User: The target is an ArsR family DNA-binding transcriptional regulator from Actinomadura.

Target sequence: MPDQATSSSLPEPELRCGAVVEPPSEKLREFLRGLASEQRQQMLELFAGGVELTVGTVAERLGVGQSNASQQLAVLRRGGLLTSRKDGKQVRYRVDTRSVERSLTELQAYLRTCCPPQDDNAADA

Starting minibinder sequence: QNKFEKLLEEFAELLPEVLEVFFFGGDPKILMELLEKLEDKLEEIIEVAEENGGPPPGIDEILDYLEEFIEIMLKRLQKKEKKQQ

Predicted complex (target, then binder):
Amino acid sequence: MPDQATSSSLPEPELRCGAVVEPPSEKLREFLRGLASEQRQQMLELFAGGVELTVGTVAERLGVGQSNASQQLAVLRRGGLLTSRKDGKQVRYRVDTRSVERSLTELQAYLRTCCPPQDDNAADA
Amino acid sequence: QNKFEKLLEEFAELLPEVLEVFFFGGDPKILMELLEKLEDKLEEIIEVAEENGGPPPGIDEILDYLEEFIEIMLKRLQKKEKKQQ
């Protein structure tokens, strides 16, 4: 059995690096978009250690307006980096650990799908 | 197993460690070391992709986001380390 020259000349319709690749999910885009900002990374640092913070506290700690803080927290929530809960009349945010872990798993899976092994015969070990 | 797949696997193993240290208040020096490894791996991934005709559009968007987030995080950590010295 030839080991690496099985079908070297034939084009393959299956996915390869540089071939047709499905776009990333909106959820994955929002996750990465959330991380790609200096202000949002500064904001995320405030939540280190699993603390819960209100919009007002975040705005105060960063020295920004509450409207700006609210908008940035919404981006982080939409990206699954933070989650929120109501506490009386206030909304409290914290890191959404499960959602972050799911997004990382999805990212890993996406990157592997876009560049499958060269050998189509890798069904197994 | 090709070089690109191996690089992606190593990258995907490093990324959760970086974010765990970042989110849960780990040692900034450890975080910077992990980020530098992550950046090096990403550069290798981009180079291999360019050698093979460039990344597909969906992948290039992901790589752009990853590169940006890593660069921002490294710059912020480097500023903090210099102030402590």

Model: All structures and binding effects here are predictions from modelled interfaces, not measurements.

User: True or false: with asparagine in place of the binder's Tyr65, predicted binding falls below that of the starting design, our first reference.

Model: True, it is predicted to bind less well. Tyr65, in the binder's third helix, lies against target Leu32 and Arg33. Asparagine keeps only Leu32, and binder Phe69 loses touch with target Ala36. The small amide probably cannot cover the surface that the ring does.

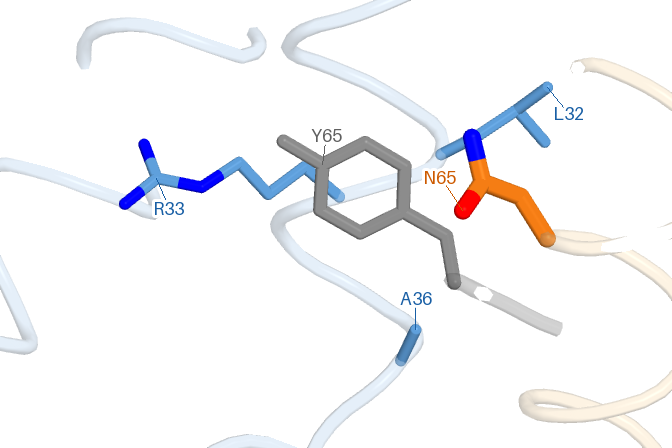
Asparagine (orange) in place of binder Tyr65 (gray), with target Leu32, Arg33 and Ala36 in blue. Only one of the repeated predictions is pictured each time, with dashes for its possible hydrogen bonds; the text counts only contacts that most of the models share.

User: What does glutamine in place of binder Phe22 do to affinity?

Model: It sharply reduces predicted affinity. From the first helix, Phe22 rests on target Gln41, Leu44 and Glu45. Glutamine leaves Leu44 and only grazes target Gln41, Glu45 and Ala48, while binder Phe69 again loses target Ala36. A flexible polar chain seems a poor substitute for a broad hydrophobic face.

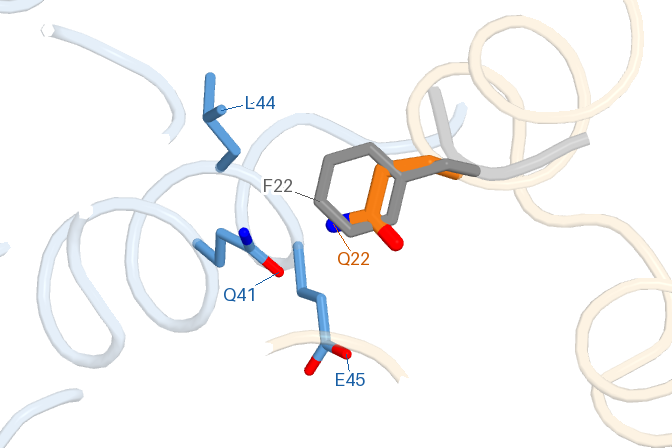
Glutamine in place of binder Phe22, with target Gln41, Leu44 and Glu45.

User: Pick the word for binding with glutamate in place of binder Arg76: stronger or weaker?

Model: Much weaker, as modelled. Arg76, in the third helix, lies along target Glu38, Gln41 and Gln42 and forms a salt bridge with Glu45. The variant cannot be placed reliably on the target, plausibly because it brings a negative charge to an acidic patch.

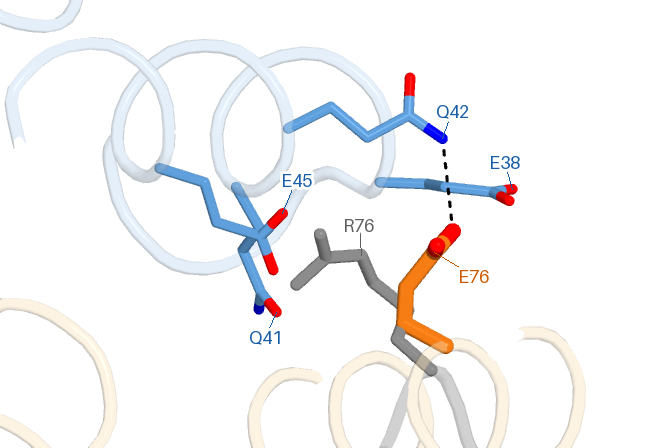
Glutamate in place of binder Arg76, with target Glu38, Gln41, Gln42 and Glu45.

User: Rate glutamine in place of binder Glu9 as positive, negative or null for affinity.

Model: Null, most likely, according to the prediction. Glu9, in the first helix, forms a salt bridge with target Arg112, which neutral glutamine merely brushes. Binder Phe4 and Phe69 also lose target Cys115 and Ala36, respectively. The bridge appears to add little, and the reference stays unchanged.

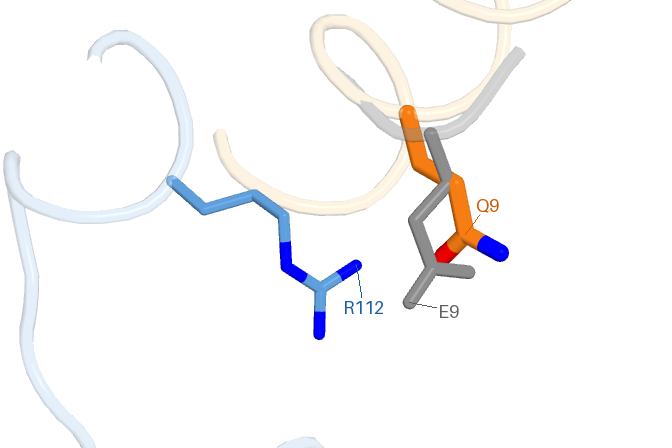
Glutamine in place of binder Glu9, with target Arg112.

User: Is asparagine in place of binder Glu61 a favourable mutation?

Model: No, it is predicted to be highly unfavourable. Glu61, in the third helix, sits against target Arg29 and pairs with its charge. With the shorter, uncharged asparagine, no dependable binding arrangement emerges, suggesting that this salt bridge matters more than the one from binder Glu9.

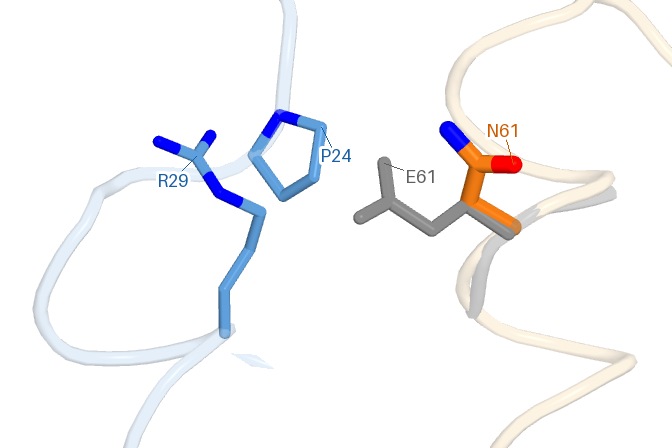
Asparagine in place of binder Glu61, with target Pro24 and Arg29.

User: Does phenylalanine in place of binder Leu15 sacrifice binding strength?

Model: No, predicted strength improves. This first-helix leucine touches target Leu104, whereas phenylalanine also reaches Leu32 and Leu107. The larger ring probably fills the hydrophobic space better, although binder Phe69 loses target Ala36. This variant becomes the reference.

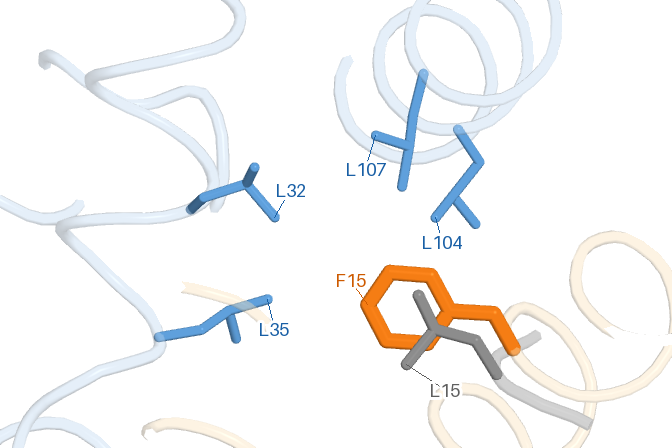
Phenylalanine in place of binder Leu15, with target Leu32, Leu35, Leu104 and Leu107.

User: True or false: with histidine in place of its Phe23, the binder no longer binds as well as the reference.

Model: True, it is predicted to bind far less well. Phe23, late in the first helix, nestles against target Leu44 and Val95, and its backbone hydrogen-bonds to that of target Gly49. The variant's placement is uncertain, but a smaller, polar ring probably suits this greasy patch poorly.

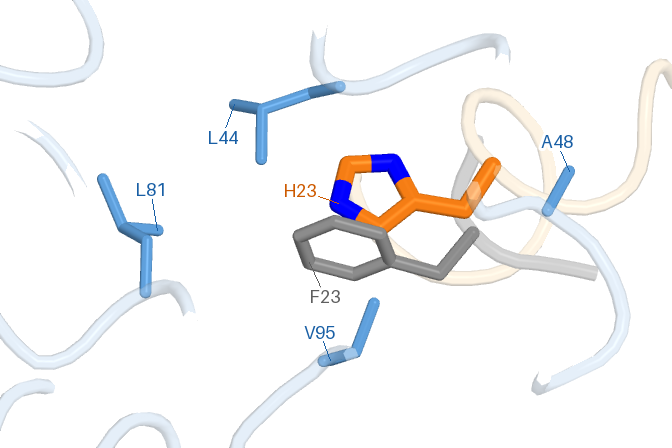
Histidine in place of binder Phe23, overlaid on the earlier design's pose, with target Leu44, Ala48, Leu81 and Val95.

User: What happens to affinity with arginine in place of binder Phe69?

Model: Computed affinity drops steeply. Phe69, midway along the third helix, meets target Leu35 and has a backbone-mediated hydrogen bond with Gln41. Arginine yields no trustworthy model of the complex. The cost of burying a charge against a hydrophobic surface is a likely cause.

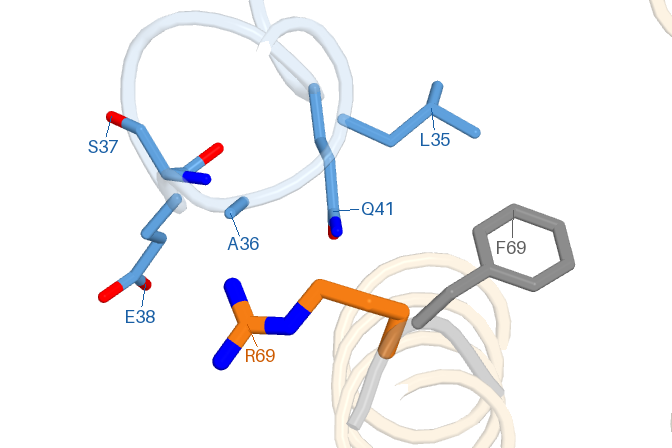
Arginine in place of binder Phe69, with target Leu35, Ala36, Ser37, Glu38 and Gln41.

User: Is binding stronger or weaker with glutamate in place of binder Asn52?

Model: Neither; the predictions are about equal. Asn52, in the second helix, skims target Leu15 and Pro117. Glutamate settles more fully against that leucine, while binder Phe11 loses target Leu111. These shifts may offset each other, and the reference keeps asparagine.

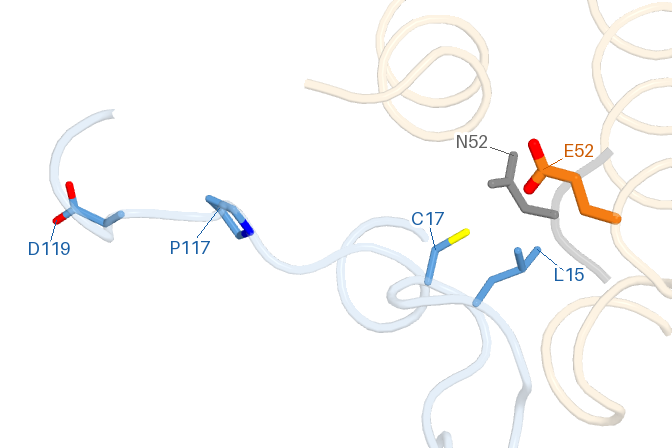
Glutamate in place of binder Asn52, with target Leu15, Cys17, Pro117 and Asp119.

User: Is tyrosine in place of binder Phe22 positive, negative or null for affinity?

Model: Strongly negative, in the prediction. Phenylalanine's packing against target Leu44 and Glu45 gives way to a hydrogen bond with the backbone of target Gln41. Binder Phe23 also loses its backbone bond to target Gly49. Accommodating the added hydroxyl may pull this end of the helix out of position.

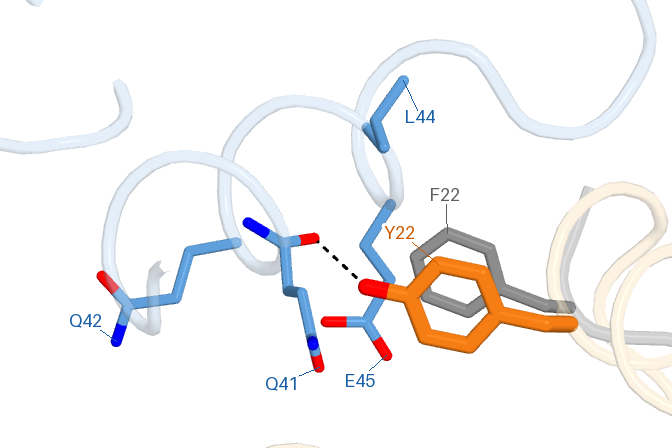
Tyrosine in place of binder Phe22, with target Gln41, Gln42, Leu44 and Glu45.

User: Would isoleucine in place of binder Leu19 be favourable?

Model: It is predicted to be neutral. Either side chain reaches target Leu104 from the first helix. Binder Glu5 picks up target Cys115, and binder Ala12 gains a backbone hydrogen bond with target Gln108, but binder Pro16 loses Leu104. Similar size and hydrophobicity probably explain the tolerance. Leucine stays.

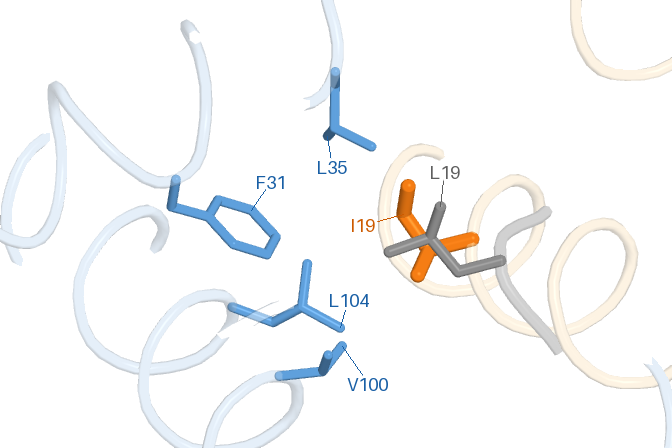
Isoleucine in place of binder Leu19, with target Phe31, Leu35, Val100 and Leu104.

User: Does isoleucine in place of binder Phe22 cost binding strength?

Model: Yes, modelled strength falls. Isoleucine holds on to target Leu44 but not Glu45, even as binder Leu66 and Phe69 gain packing against target Leu107 and Gln41, respectively. The setback is milder than with glutamine or tyrosine, suggesting that this site prefers a wholly nonpolar side chain, ideally with phenylalanine's reach.

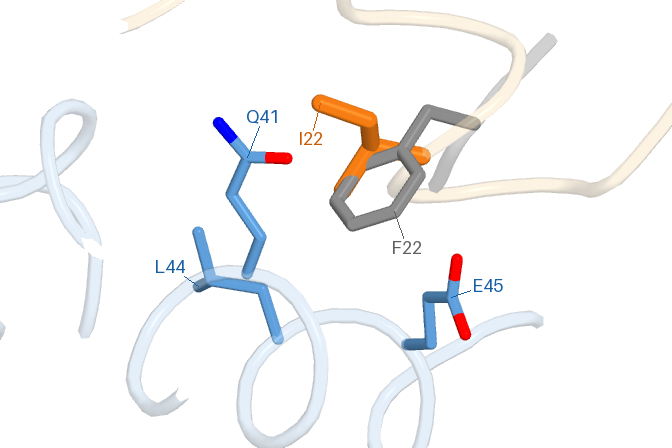
Isoleucine in place of binder Phe22, with target Gln41, Leu44 and Glu45.

User: True or false: tryptophan in place of binder Phe11 weakens binding relative to the reference.

Model: True, and the predicted loss is large. Phe11, in the first helix, touches target Leu111, and tryptophan adds Leu107. Those contacts do not explain the result, though the bulkier ring might strain the surrounding packing.

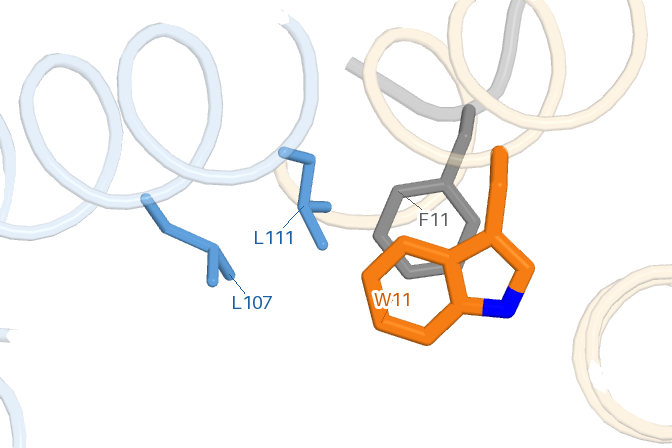
Tryptophan in place of binder Phe11, with target Leu107 and Leu111.

User: What does tyrosine in place of binder Phe23 do to affinity?

Model: It greatly reduces expected affinity. Tyrosine retains target Leu44 but loses Val95 and the backbone bond to Gly49. Gains elsewhere do not compensate: binder Phe22 meets target Gln41, binder Leu66 meets target Leu107, and binder Asn52 bonds backbone to backbone with target Cys17. As with histidine, a polar group seems unwelcome here.

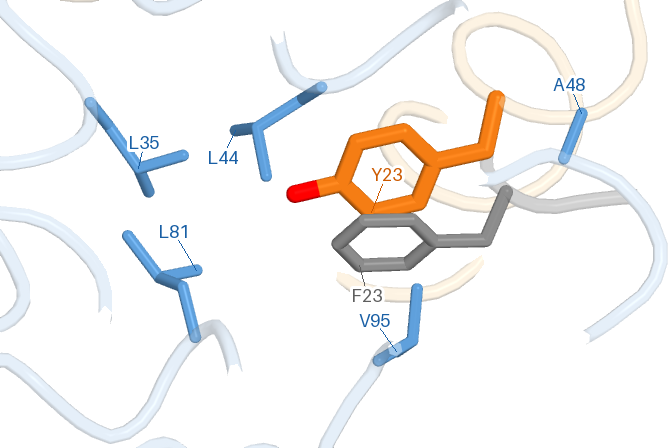
Tyrosine in place of binder Phe23, with target Leu35, Leu44, Ala48, Leu81 and Val95.

User: Stronger or weaker with valine in place of binder Ile62?

Model: Stronger, by prediction. Ile62, in the third helix, contacts target Pro24, Leu28, Leu32 and Tyr110, and valine keeps all but Leu28. Meanwhile, binder Phe4 gains target Leu111 and Arg112, and binder Leu8 gains target Gln108. The smaller side chain may let the first helix settle closer. The reference now carries Phe15 and Val62.

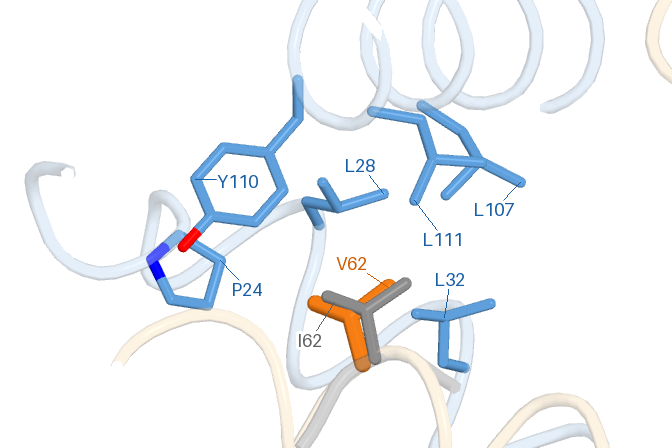
Valine in place of binder Ile62, with target Pro24, Leu28, Leu32 and Tyr110.

User: Rate arginine in place of binder Ala49: positive, negative or null?

Model: Strongly negative for computed affinity. Ala49, in the second helix, tucks against target Cys17, whereas arginine only brushes Cys115. Binder Ile59 gains a backbone hydrogen bond with target Tyr110, but binder Asn2 loses target Leu15, and binder Phe4 loses target Leu111 and Arg112. There is probably too little room for a long, charged chain.

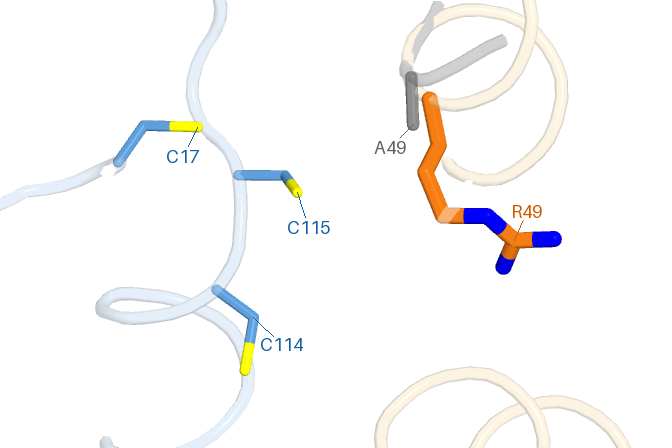
Arginine in place of binder Ala49, with target Cys17, Cys114 and Cys115.

User: Is histidine in place of binder Phe69 favourable for binding?

Model: No, the prediction is very unfavourable. Histidine preserves the contacts with target Leu35 and Gln41, adds Leu32 and Ala36, and hydrogen-bonds to the Leu32 backbone. Elsewhere, binder Ala12, Phe23 and Pro56 gain contacts while Asn2 and Phe4 lose some. The contacts alone do not explain the drop, but together with the arginine result it suggests that this position needs a nonpolar side chain.

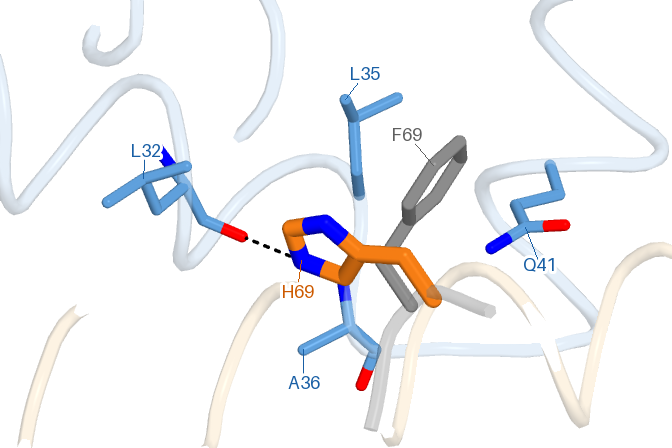
Histidine in place of binder Phe69, with target Leu32, Leu35, Ala36 and Gln41.

User: Does serine in place of binder Phe24 sacrifice binding strength?

Model: No, predicted strength improves. At the end of the first helix, either residue only grazes target Ala48 and Gly49. Binder Val62 and Leu63 gain target Leu111, while binder Phe4, Phe11 and Pro56 lose target Arg112, Leu111 and Cys114, respectively. The local contacts offer no explanation, though removing a largely unused ring may let the helices resettle. Serine joins the reference.

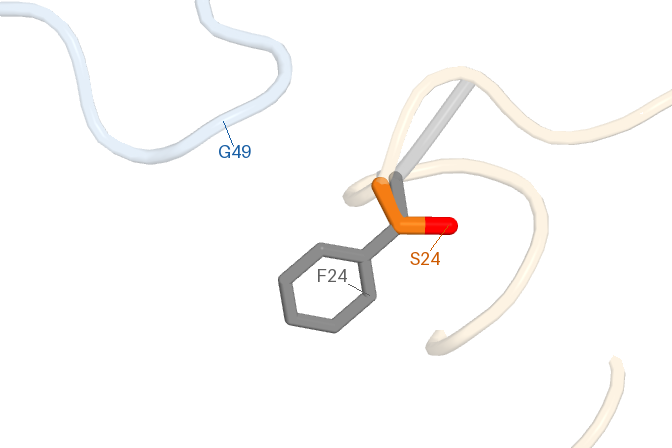
Serine in place of binder Phe24, with target Gly49.

User: Which design is best overall?

Model: The one with phenylalanine in place of Leu15, serine in place of Phe24 and valine in place of Ile62. It is predicted to bind far better than the start, with a confidently modelled interface.

Its sequence: QNKFEKLLEEFAELFPEVLEVFFSGGDPKILMELLEKLEDKLEEIIEVAEENGGPPPGIDEVLDYLEEFIEIMLKRLQKKEKKQQ

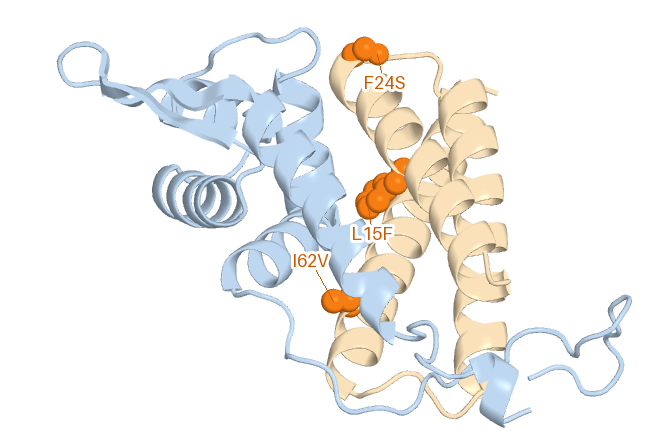
The final complex, with the target pale blue, the binder pale orange and side chains that differ from the start as orange spheres.

User: What does this target want from a binder?

Model: The predictions favour a hydrophobic face built from the binder's first and third helices. Phenylalanine is preferred at binder positions 22 and 23, around target Leu44, at 69, against target Leu35, and at 15, against target Leu104 and Leu107. Binder Tyr65 does better than a small amide over target Leu32 and Arg33, while position 19 accepts leucine or isoleucine.

They also favour complementary charges beside that face: acidic binder Glu61 opposite target Arg29, and basic binder Arg76 opposite target Glu45. The charge at binder positions 9 and 52 seems to matter little.

Smaller side chains fare better at some binder sites, namely valine at 62, serine at 24 and alanine at 49. The predictions argue against tryptophan at 11, against neutralising 61 or reversing the charge at 76, and against polar groups at 22, 23 or 69, even when they bring a new hydrogen bond.